User: What is the target, and where does the binder sit?

Expert: It is the bifunctional adenosylcobalamin biosynthesis protein from Pseudomonadota, possibly one domain of it. The site spans several helices and neighbouring loops. Every structure and binding effect here is computed rather than measured.

User: The target sequence is: MKELILGGARSGKSAHAQRRAAASGLPVTVIVTGTAGDAEMAERIAHHRAARPVHWRVVEAPLELAAALRAHAAPGRCLIVDCLTLWLMNVIDGDFEAERRALLEALPGLPGEVLFVANEIGLGIVPLGAETRRFRDEAGRLNQDLAAACERVTFVAAGLPLVLKG

The starting nanobody, numbered sequentially along its chain, is: EVQLVESGGGLVQPGGSLRLSCAASGFSLILYIMSWVRQAPGKGLEWVSYISQGEGSTNYADSVKGRFTISRDNSKNTLYLQMNSLRAEDTASYYCARYNVYYRRFDVWGQGTLVTVSS

The predicted pose of the binder on its target:
Amino acid sequence: MKELILGGARSGKSAHAQRRAAASGLPVTVIVTGTAGDAEMAERIAHHRAARPVHWRVVEAPLELAAALRAHAAPGRCLIVDCLTLWLMNVIDGDFEAERRALLEALPGLPGEVLFVANEIGLGIVPLGAETRRFRDEAGRLNQDLAAACERVTFVAAGLPLVLKG
Amino acid sequence: EVQLVESGGGLVQPGGSLRLSCAASGFSLILYIMSWVRQAPGKGLEWVSYISQGEGSTNYADSVKGRFTISRDNSKNTLYLQMNSLRAEDTASYYCARYNVYYRRFDVWGQGTLVTVSS
Repeated sequence: MKELILGGARSGKSAHAQRRAAASGLPVTVIVTGTAGDAEMAERIAHHRAARPVHWRVVEAPLELAAALRAHAAPGRCLIVDCLTLWLMNVIDGDFEAERRALLEALPGLPGEVLFVANEIGLGIVPLGAETRRFRDEAGRLNQDLAAACERVTFVAAGLPLVLKG
Repeated sequence: EVQLVESGGGLVQPGGSLRLSCAASGFSLILYIMSWVRQAPGKGLEWVSYISQGEGSTNYADSVKGRFTISRDNSKNTLYLQMNSLRAEDTASYYCARYNVYYRRFDVWGQGTLVTVSS
């Protein structure tokens, strides 16, 4: 079962995803899309673990998200992708259309439970420019594509979940 | 047009402080990993600090940890480096740079601003 969990900054969407995964009783893997971007920054990120249960596996996939999903999704397991929005920031200046297509093609066949965390409302108070508008538009399109492919869509506001689909 | 413009460099005595600014245009800083990188006279580039995309986690080179602070003002689209307890070895040209995660390289650089720490 695939679920898309949307919310604004500080909405509680990641905490909600973590509670959903913990409540499943399944072994959990968190696919993180953050990266340092160079050798020294990469080393520092490898030493940081988010405030997650210590027994959860963490996999870094800043670029090839579809490959990470195919490699780690399994029957009787739960994946959390945290987050689609940061992944988009990483790939939008590269071959984004190829990466988006690979992701969408991977979704129908994924076994187990998969939770996607994404930002629904922009990046806070940021002046709009051509690159910012393109990013906002592509984030909106990606969220729509994921919502169509997921069986459940939940919007989190002020820590409170609202089921939009499923 | 994507551009980074640094300012705030100058001559300062050891133990002094400076605040560098980097004004960004043509893109939003919050979407990118932004770094300060320095080059001492006759030396190669040394990474100093970065601030991550979005919520802005920060990291520092060991040589500056506890003395320098990177920050970002999203409303002004400006990156800062607060440098305290300056030492002679901090003398360098300081550049702000935008990191492209996809290509794993800095793809936009400012012109640099010179900091000289001398008695």

Each mutant is compared with the reference, the best design so far. Judge the N59D, Y102R mutant: does predicted binding drop?

Expert: Yes, it drops steeply. In the reference, N59 in CDR2 rests against target R44, and Y102 in CDR3 against target V91 and G94. The mutant has no reliable pose, so its contacts are unknown. A charged side chain may suit that nonpolar spot poorly, but either edit could be responsible.

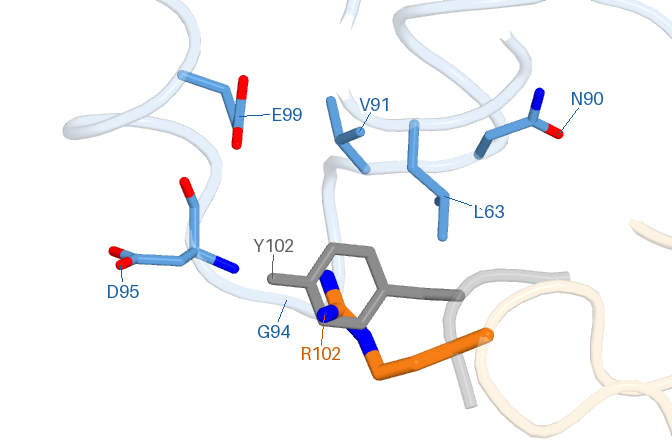
Y102R near target V91 and G94, with the old side chain gray, the new one orange and target residues blue. Dashes in these pictures mark polar contacts in a single prediction; a bond that most other predictions lack is treated as absent in the text.

User: Is L31P with Y102T deleterious to binding?

Expert: Yes, severely so in the prediction, and again the pose is uncertain. L31 in CDR1 normally meets target M89 and F135. Proline constrains the backbone and threonine is much smaller than tyrosine, so two hydrophobic contacts may be weakened at once.

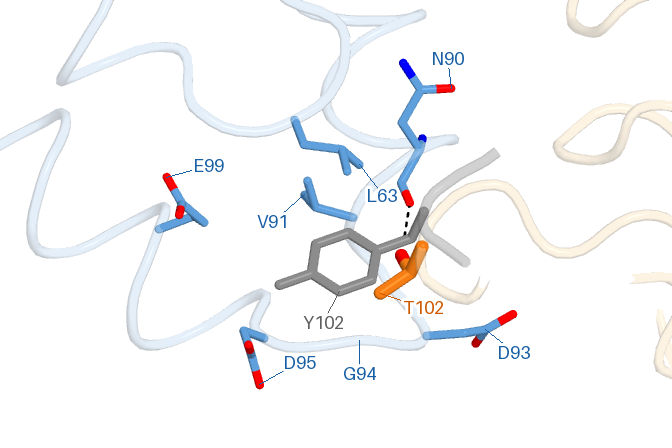
Y102T with target V91, D93 and G94.

User: If G26N and Y50I were made, would binding suffer?

Expert: No, it is predicted to hold steady, and the reference stays. G26 in CDR1 only grazes target E131, and asparagine finds no lasting partner. In CDR2, isoleucine keeps tyrosine's contact with target M41, suggesting that position 50 needs no ring.

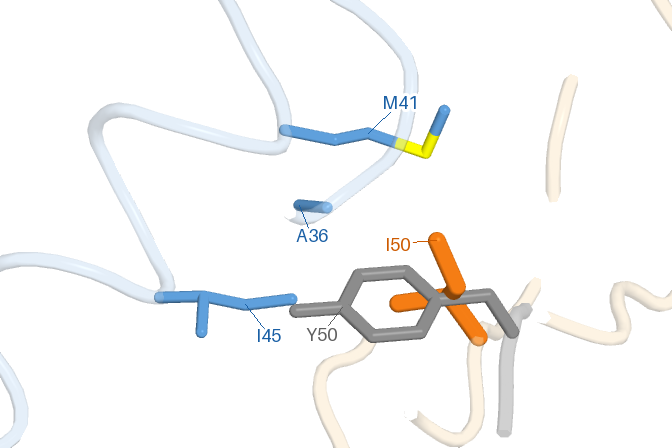
Y50I with target A36, M41 and I45.

User: Is binding better after V101T and Y103R, or not?

Expert: Not better; it is computed to be worse. In CDR3, T101 keeps valine's contacts with target T35 and N90, while R103 turns a glancing contact into a hydrogen bond to the backbone of target D93. However, binder Y32 stops packing against target D93, and binder Y102 leaves target V91. Those losses may outweigh the new bond.

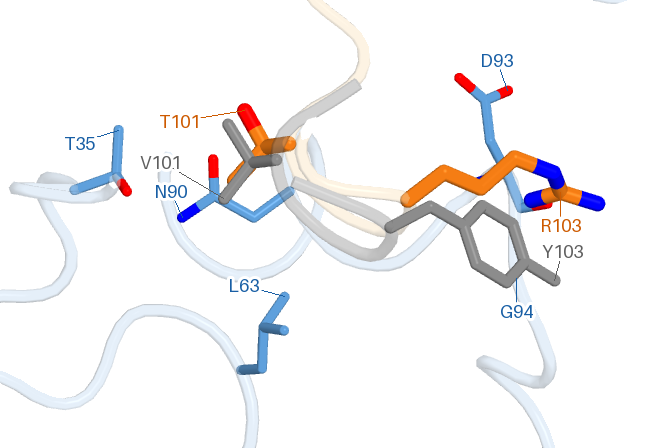
V101T and Y103R with target T35, N90, D93 and G94.

User: Judge Q53M with N100R: does binding drop?

Expert: Yes, predicted binding drops. Methionine in CDR2 still lies against target L86 and M89 but cannot make glutamine's hydrogen bond to target N90. In CDR3, R100 forms a salt bridge with target D93, which asparagine only brushed. Binder L31 also trades target M89 for E131, and framework W47 loses target M41. The salt bridge apparently cannot compensate.

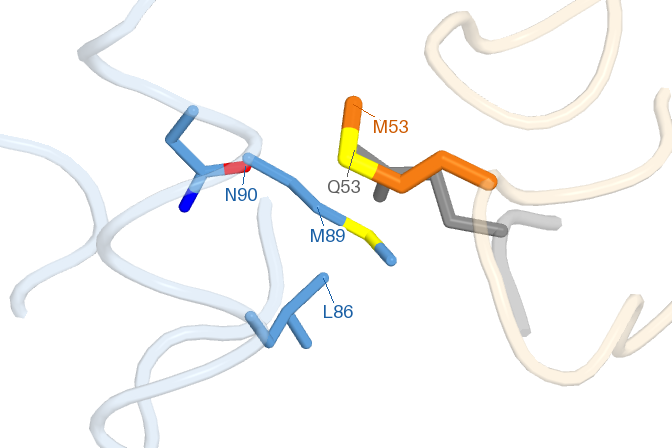
Q53M with target L86, M89 and N90.

User: Is G26L with L31Y deleterious?

Expert: Yes, the model finds it very harmful and gives no dependable pose. Tyrosine may be too bulky or polar for leucine's place against target M89 and F135. Position 26 tolerated asparagine earlier, which points tentatively to position 31.

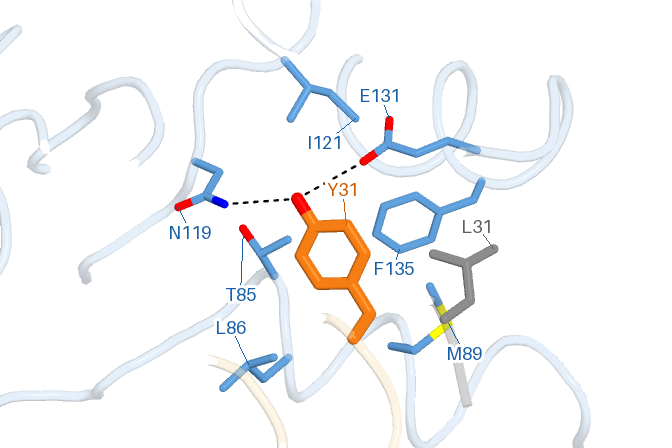
L31Y with target L86, M89 and F135.

User: If S57I and Y102W were made, would binding suffer?

Expert: No, predicted binding actually improves, and this mutant becomes the reference. W102 keeps tyrosine's contacts with target V91 and G94 and adds L63, D95 and E99. In CDR2, I57 lightly touches target H48, where serine had no steady partner. The broader tryptophan ring is the likelier cause, though neither edit appears alone.

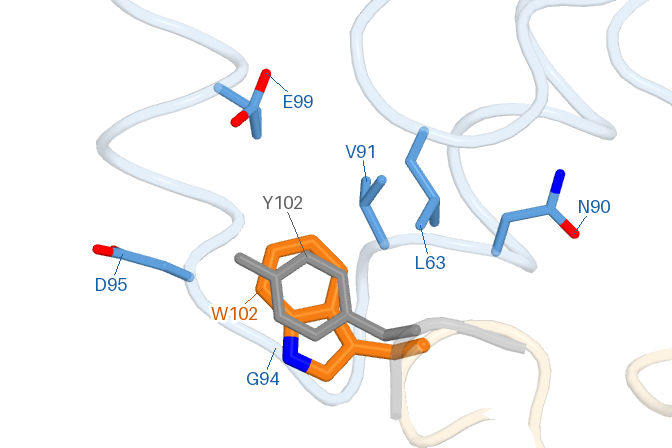
Y102W with target L63, V91, G94, D95 and E99.

User: Is binding better after Y103H and R104N, or not?

Expert: It is predicted to be worse. In CDR3, histidine loses tyrosine's faint contact with target D93, and position 104 swaps a light touch on target L63 for one on G37. Such marginal contacts do not explain the decline.

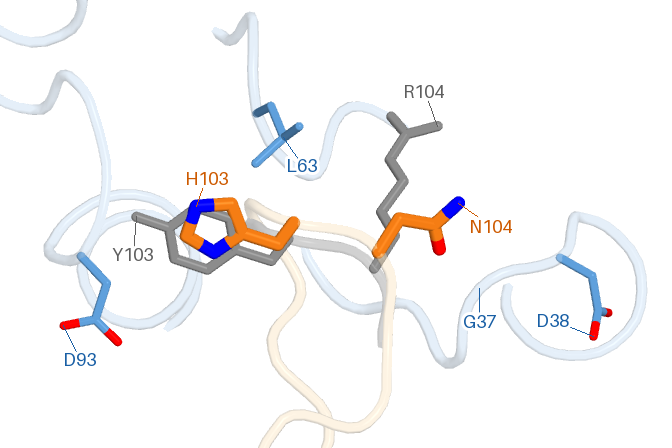
R104N and Y103H with target G37, L63 and D93.

User: Judge I33T with Y103S: does binding drop?

Expert: Yes, the computed drop is large, with no trustworthy pose. I33 in CDR1 sits against target T35, and the smaller, polar threonine may cover it poorly. Y103 hardly reaches target D93, though its ring could support the binder's own loop.

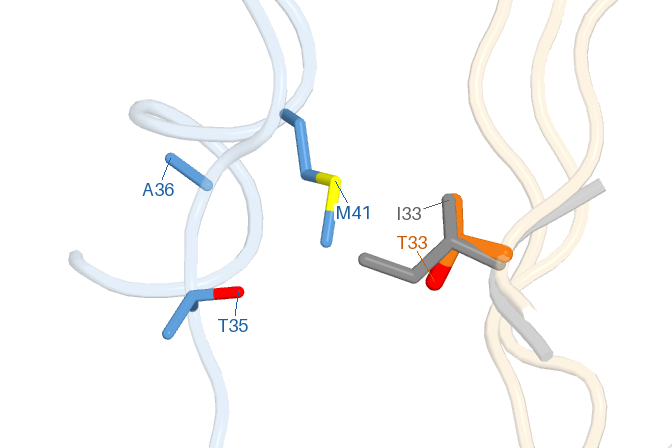
I33T with target T35, A36 and M41.

User: Is I30D with I33T deleterious?

Expert: Yes, strongly so by prediction, and the pose is unresolved. Aspartate puts a charge in CDR1 where I30 skims hydrophobic target M89. Both mutants containing I33T fare very badly, which casts suspicion on that edit without isolating it.

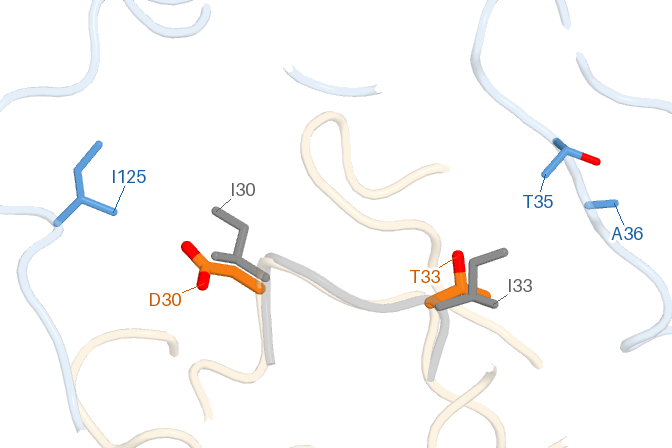
I33T and I30D, laid onto the reference pose, with target T35, A36 and I125.

User: If Y32R and Y99W were made, would binding suffer?

Expert: Yes, it is expected to suffer. R32 in CDR1 replaces tyrosine's hydrogen bonds to target D93 and E131 with salt bridges. In CDR3, W99 keeps tyrosine's contact with target G37 but loses D38. Binder N100 also loses a hydrogen bond to target D93, and binder K65 approaches the like-charged target R44. Exposed salt bridges often gain little over contact with water, perhaps too little here.

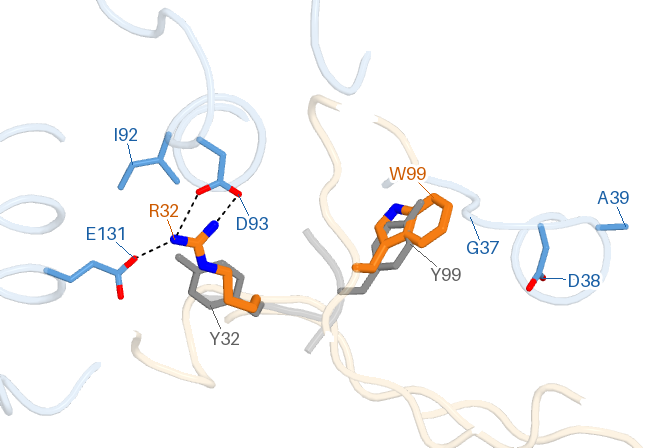
Y99W and Y32R with target G37, D38, D93 and E131.

User: Is binding better after Y99E and V101Q, or not?

Expert: No, it is modelled as far worse, without a credible pose. Glutamate at 99 could repel target D38, which tyrosine contacts. Glutamine is longer and more polar than valine, and may fit badly against target T35 and N90.

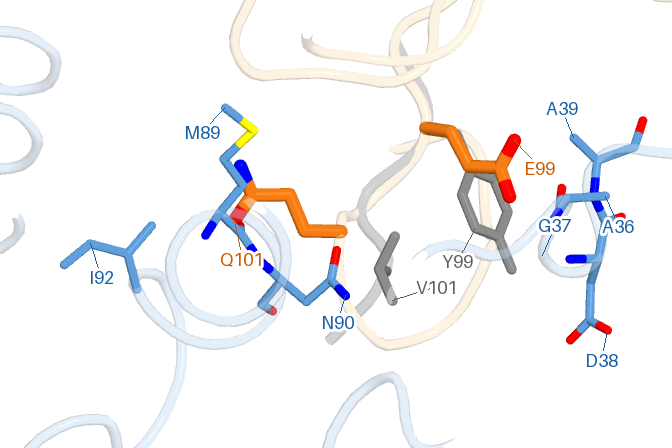
Y99E and V101Q, laid onto the reference pose, with target G37, D38 and N90.

User: Judge S28P with Y99L: does binding drop?

Expert: Yes, it drops in the prediction. P28 in CDR1 meets target V126, whereas serine grazed T132. L99 gives up target G37 and D38 and scarcely reaches A36. The pose shifts, adding some contacts but costing binder Y32 its hydrogen bond to target D93, Q53 its contact with target M89, and W47 its contact with target M41. The exchange seems unfavorable overall.

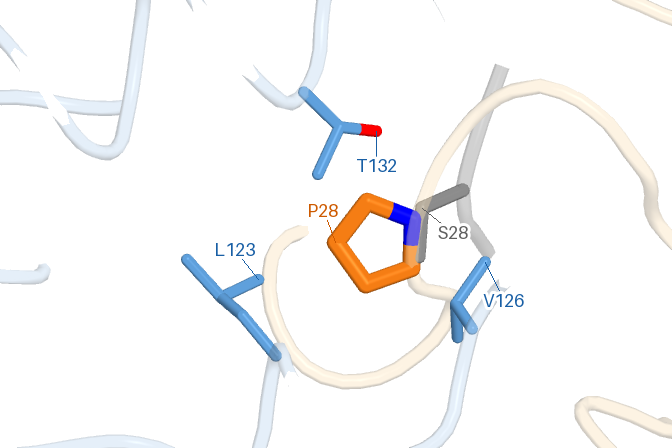
S28P with target L123, V126 and T132.

User: Is V101T with W102Y deleterious?

Expert: Yes, the predicted harm is large. Tyrosine retreats to target V91 and G94, giving up L63, D95 and E99, while T101 keeps target N90 but loses T35. Binder W47 and N100 lose contacts too. This supports the value of tryptophan, although V101T may share the blame.

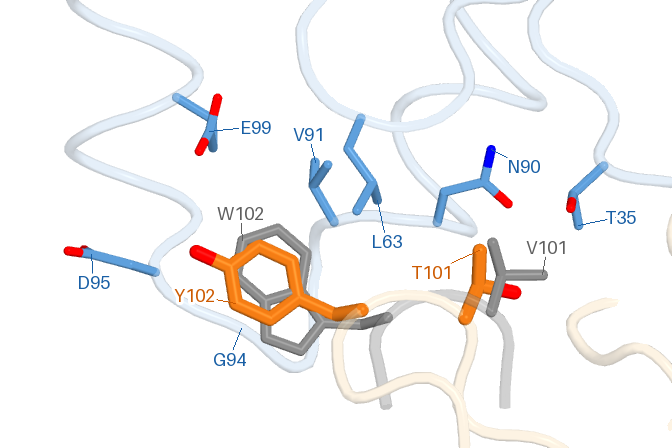
W102Y and V101T with target T35, L63, N90, V91, D95 and E99.

User: If S28A and Y99K were made, would binding suffer?

Expert: No, it is predicted to improve, making this the reference. K99 exchanges tyrosine's packing against target G37 and D38 for a hydrogen bond to the backbone of target A36. A28, like serine, stays peripheral, brushing target E131 and T132. A positive charge may suit this acidic loop, but the pose shifts and binder W47, N77 and N100 lose contacts, so the gain is only partly explained.

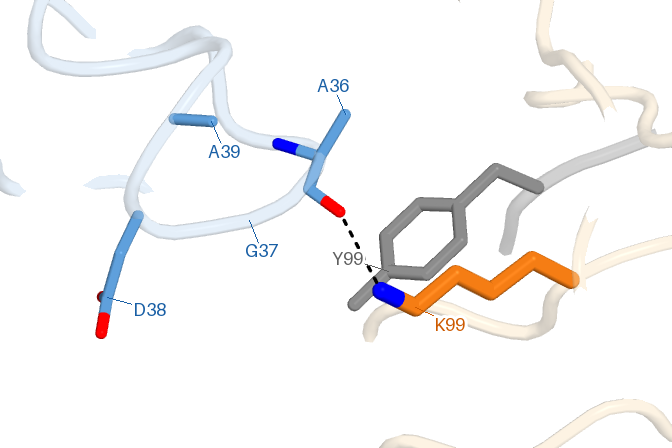
Y99K with target A36, G37, D38 and A39.

User: Is binding better after I57V and N100W, or not?

Expert: It is computed to be much worse, and no pose is convincing. In the reference, I57 only just reaches target R44, and N100 target D93. Valine is a small change, so crowding by tryptophan seems the likelier problem.

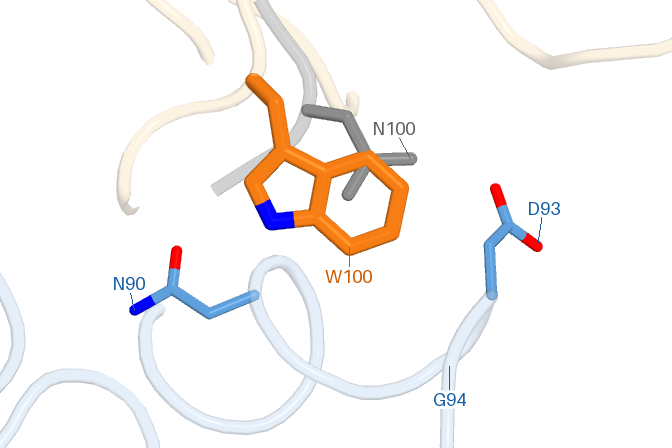
N100W with target N90, D93 and G94.

User: Judge Y50L with N59F: does binding drop?

Expert: No, predicted binding climbs, and both edits are kept. N59 only skirted target E40 and E43, whereas F59 lies against A36, M41, R44 and I45. L50 keeps target A36 and releases E40. Binder S52 also gains target I45, and V101 gains target L63. The smaller leucine may make room for the phenyl ring on this largely hydrophobic helix face.

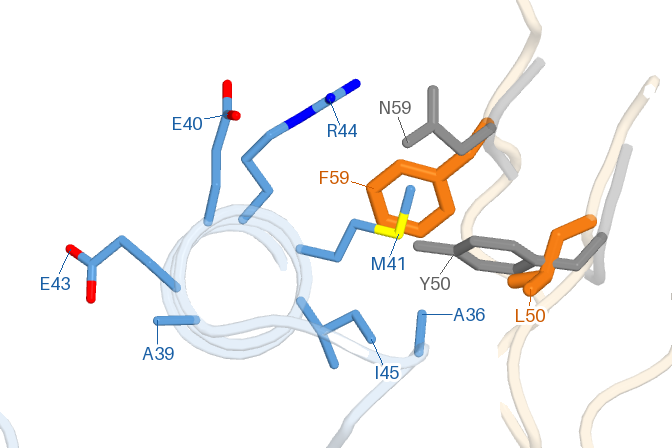
N59F and Y50L with target A36, E40, M41, R44 and I45.

User: Which design is best overall?

Expert: That last mutant, which carries S28A, Y50L, S57I, N59F, Y99K and Y102W. It is predicted to bind far better than the start, with a confidently modelled interface.

Its sequence is: EVQLVESGGGLVQPGGSLRLSCAASGFALILYIMSWVRQAPGKGLEWVSLISQGEGITFYADSVKGRFTISRDNSKNTLYLQMNSLRAEDTASYYCARKNVWYRRFDVWGQGTLVTVSS

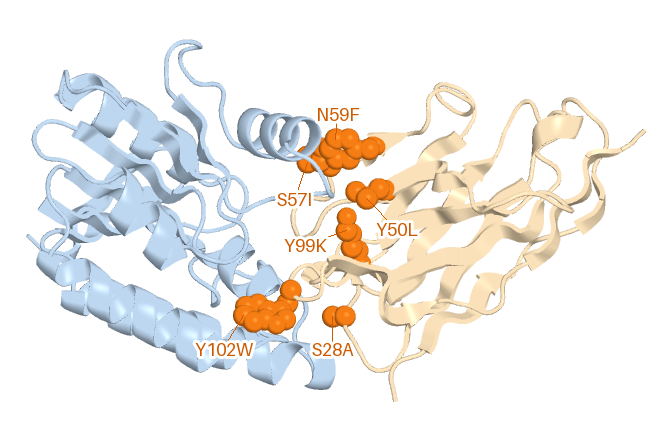
The final complex, with the target pale blue, the binder pale orange and side chains that differ from the start as orange spheres.

User: What does this target want from a binder?

Expert: The predictions favor broad hydrophobic coverage, though paired edits leave individual credit uncertain. In CDR3, they favor tryptophan at 102 across target L63, V91, G94, D95 and E99, and compact valine at 101 against target T35, L63 and N90. In CDR2, they favor phenylalanine at 59 with leucine at 50 and isoleucine at 57, which join framework W47 in covering target A36 and the helix from M41 to H48. In CDR1, they favor aliphatic side chains: I30 on target V126 and P127, L31 on target M89 and F135, and I33 on target T35.

Binder Y32 and Q53 supply hydrogen bonds to target D93 and N90. Lysine fares best at 99, though it makes no clear contact in the final model.

The predictions argue against shrinking 102, putting polar residues at 30, 33 or 101, proline or tyrosine at 31, bulk at 100, or an acid at 99. Arginines at 32, 100 and 103 all reach target D93, yet each comes in a mutant with weaker predicted binding.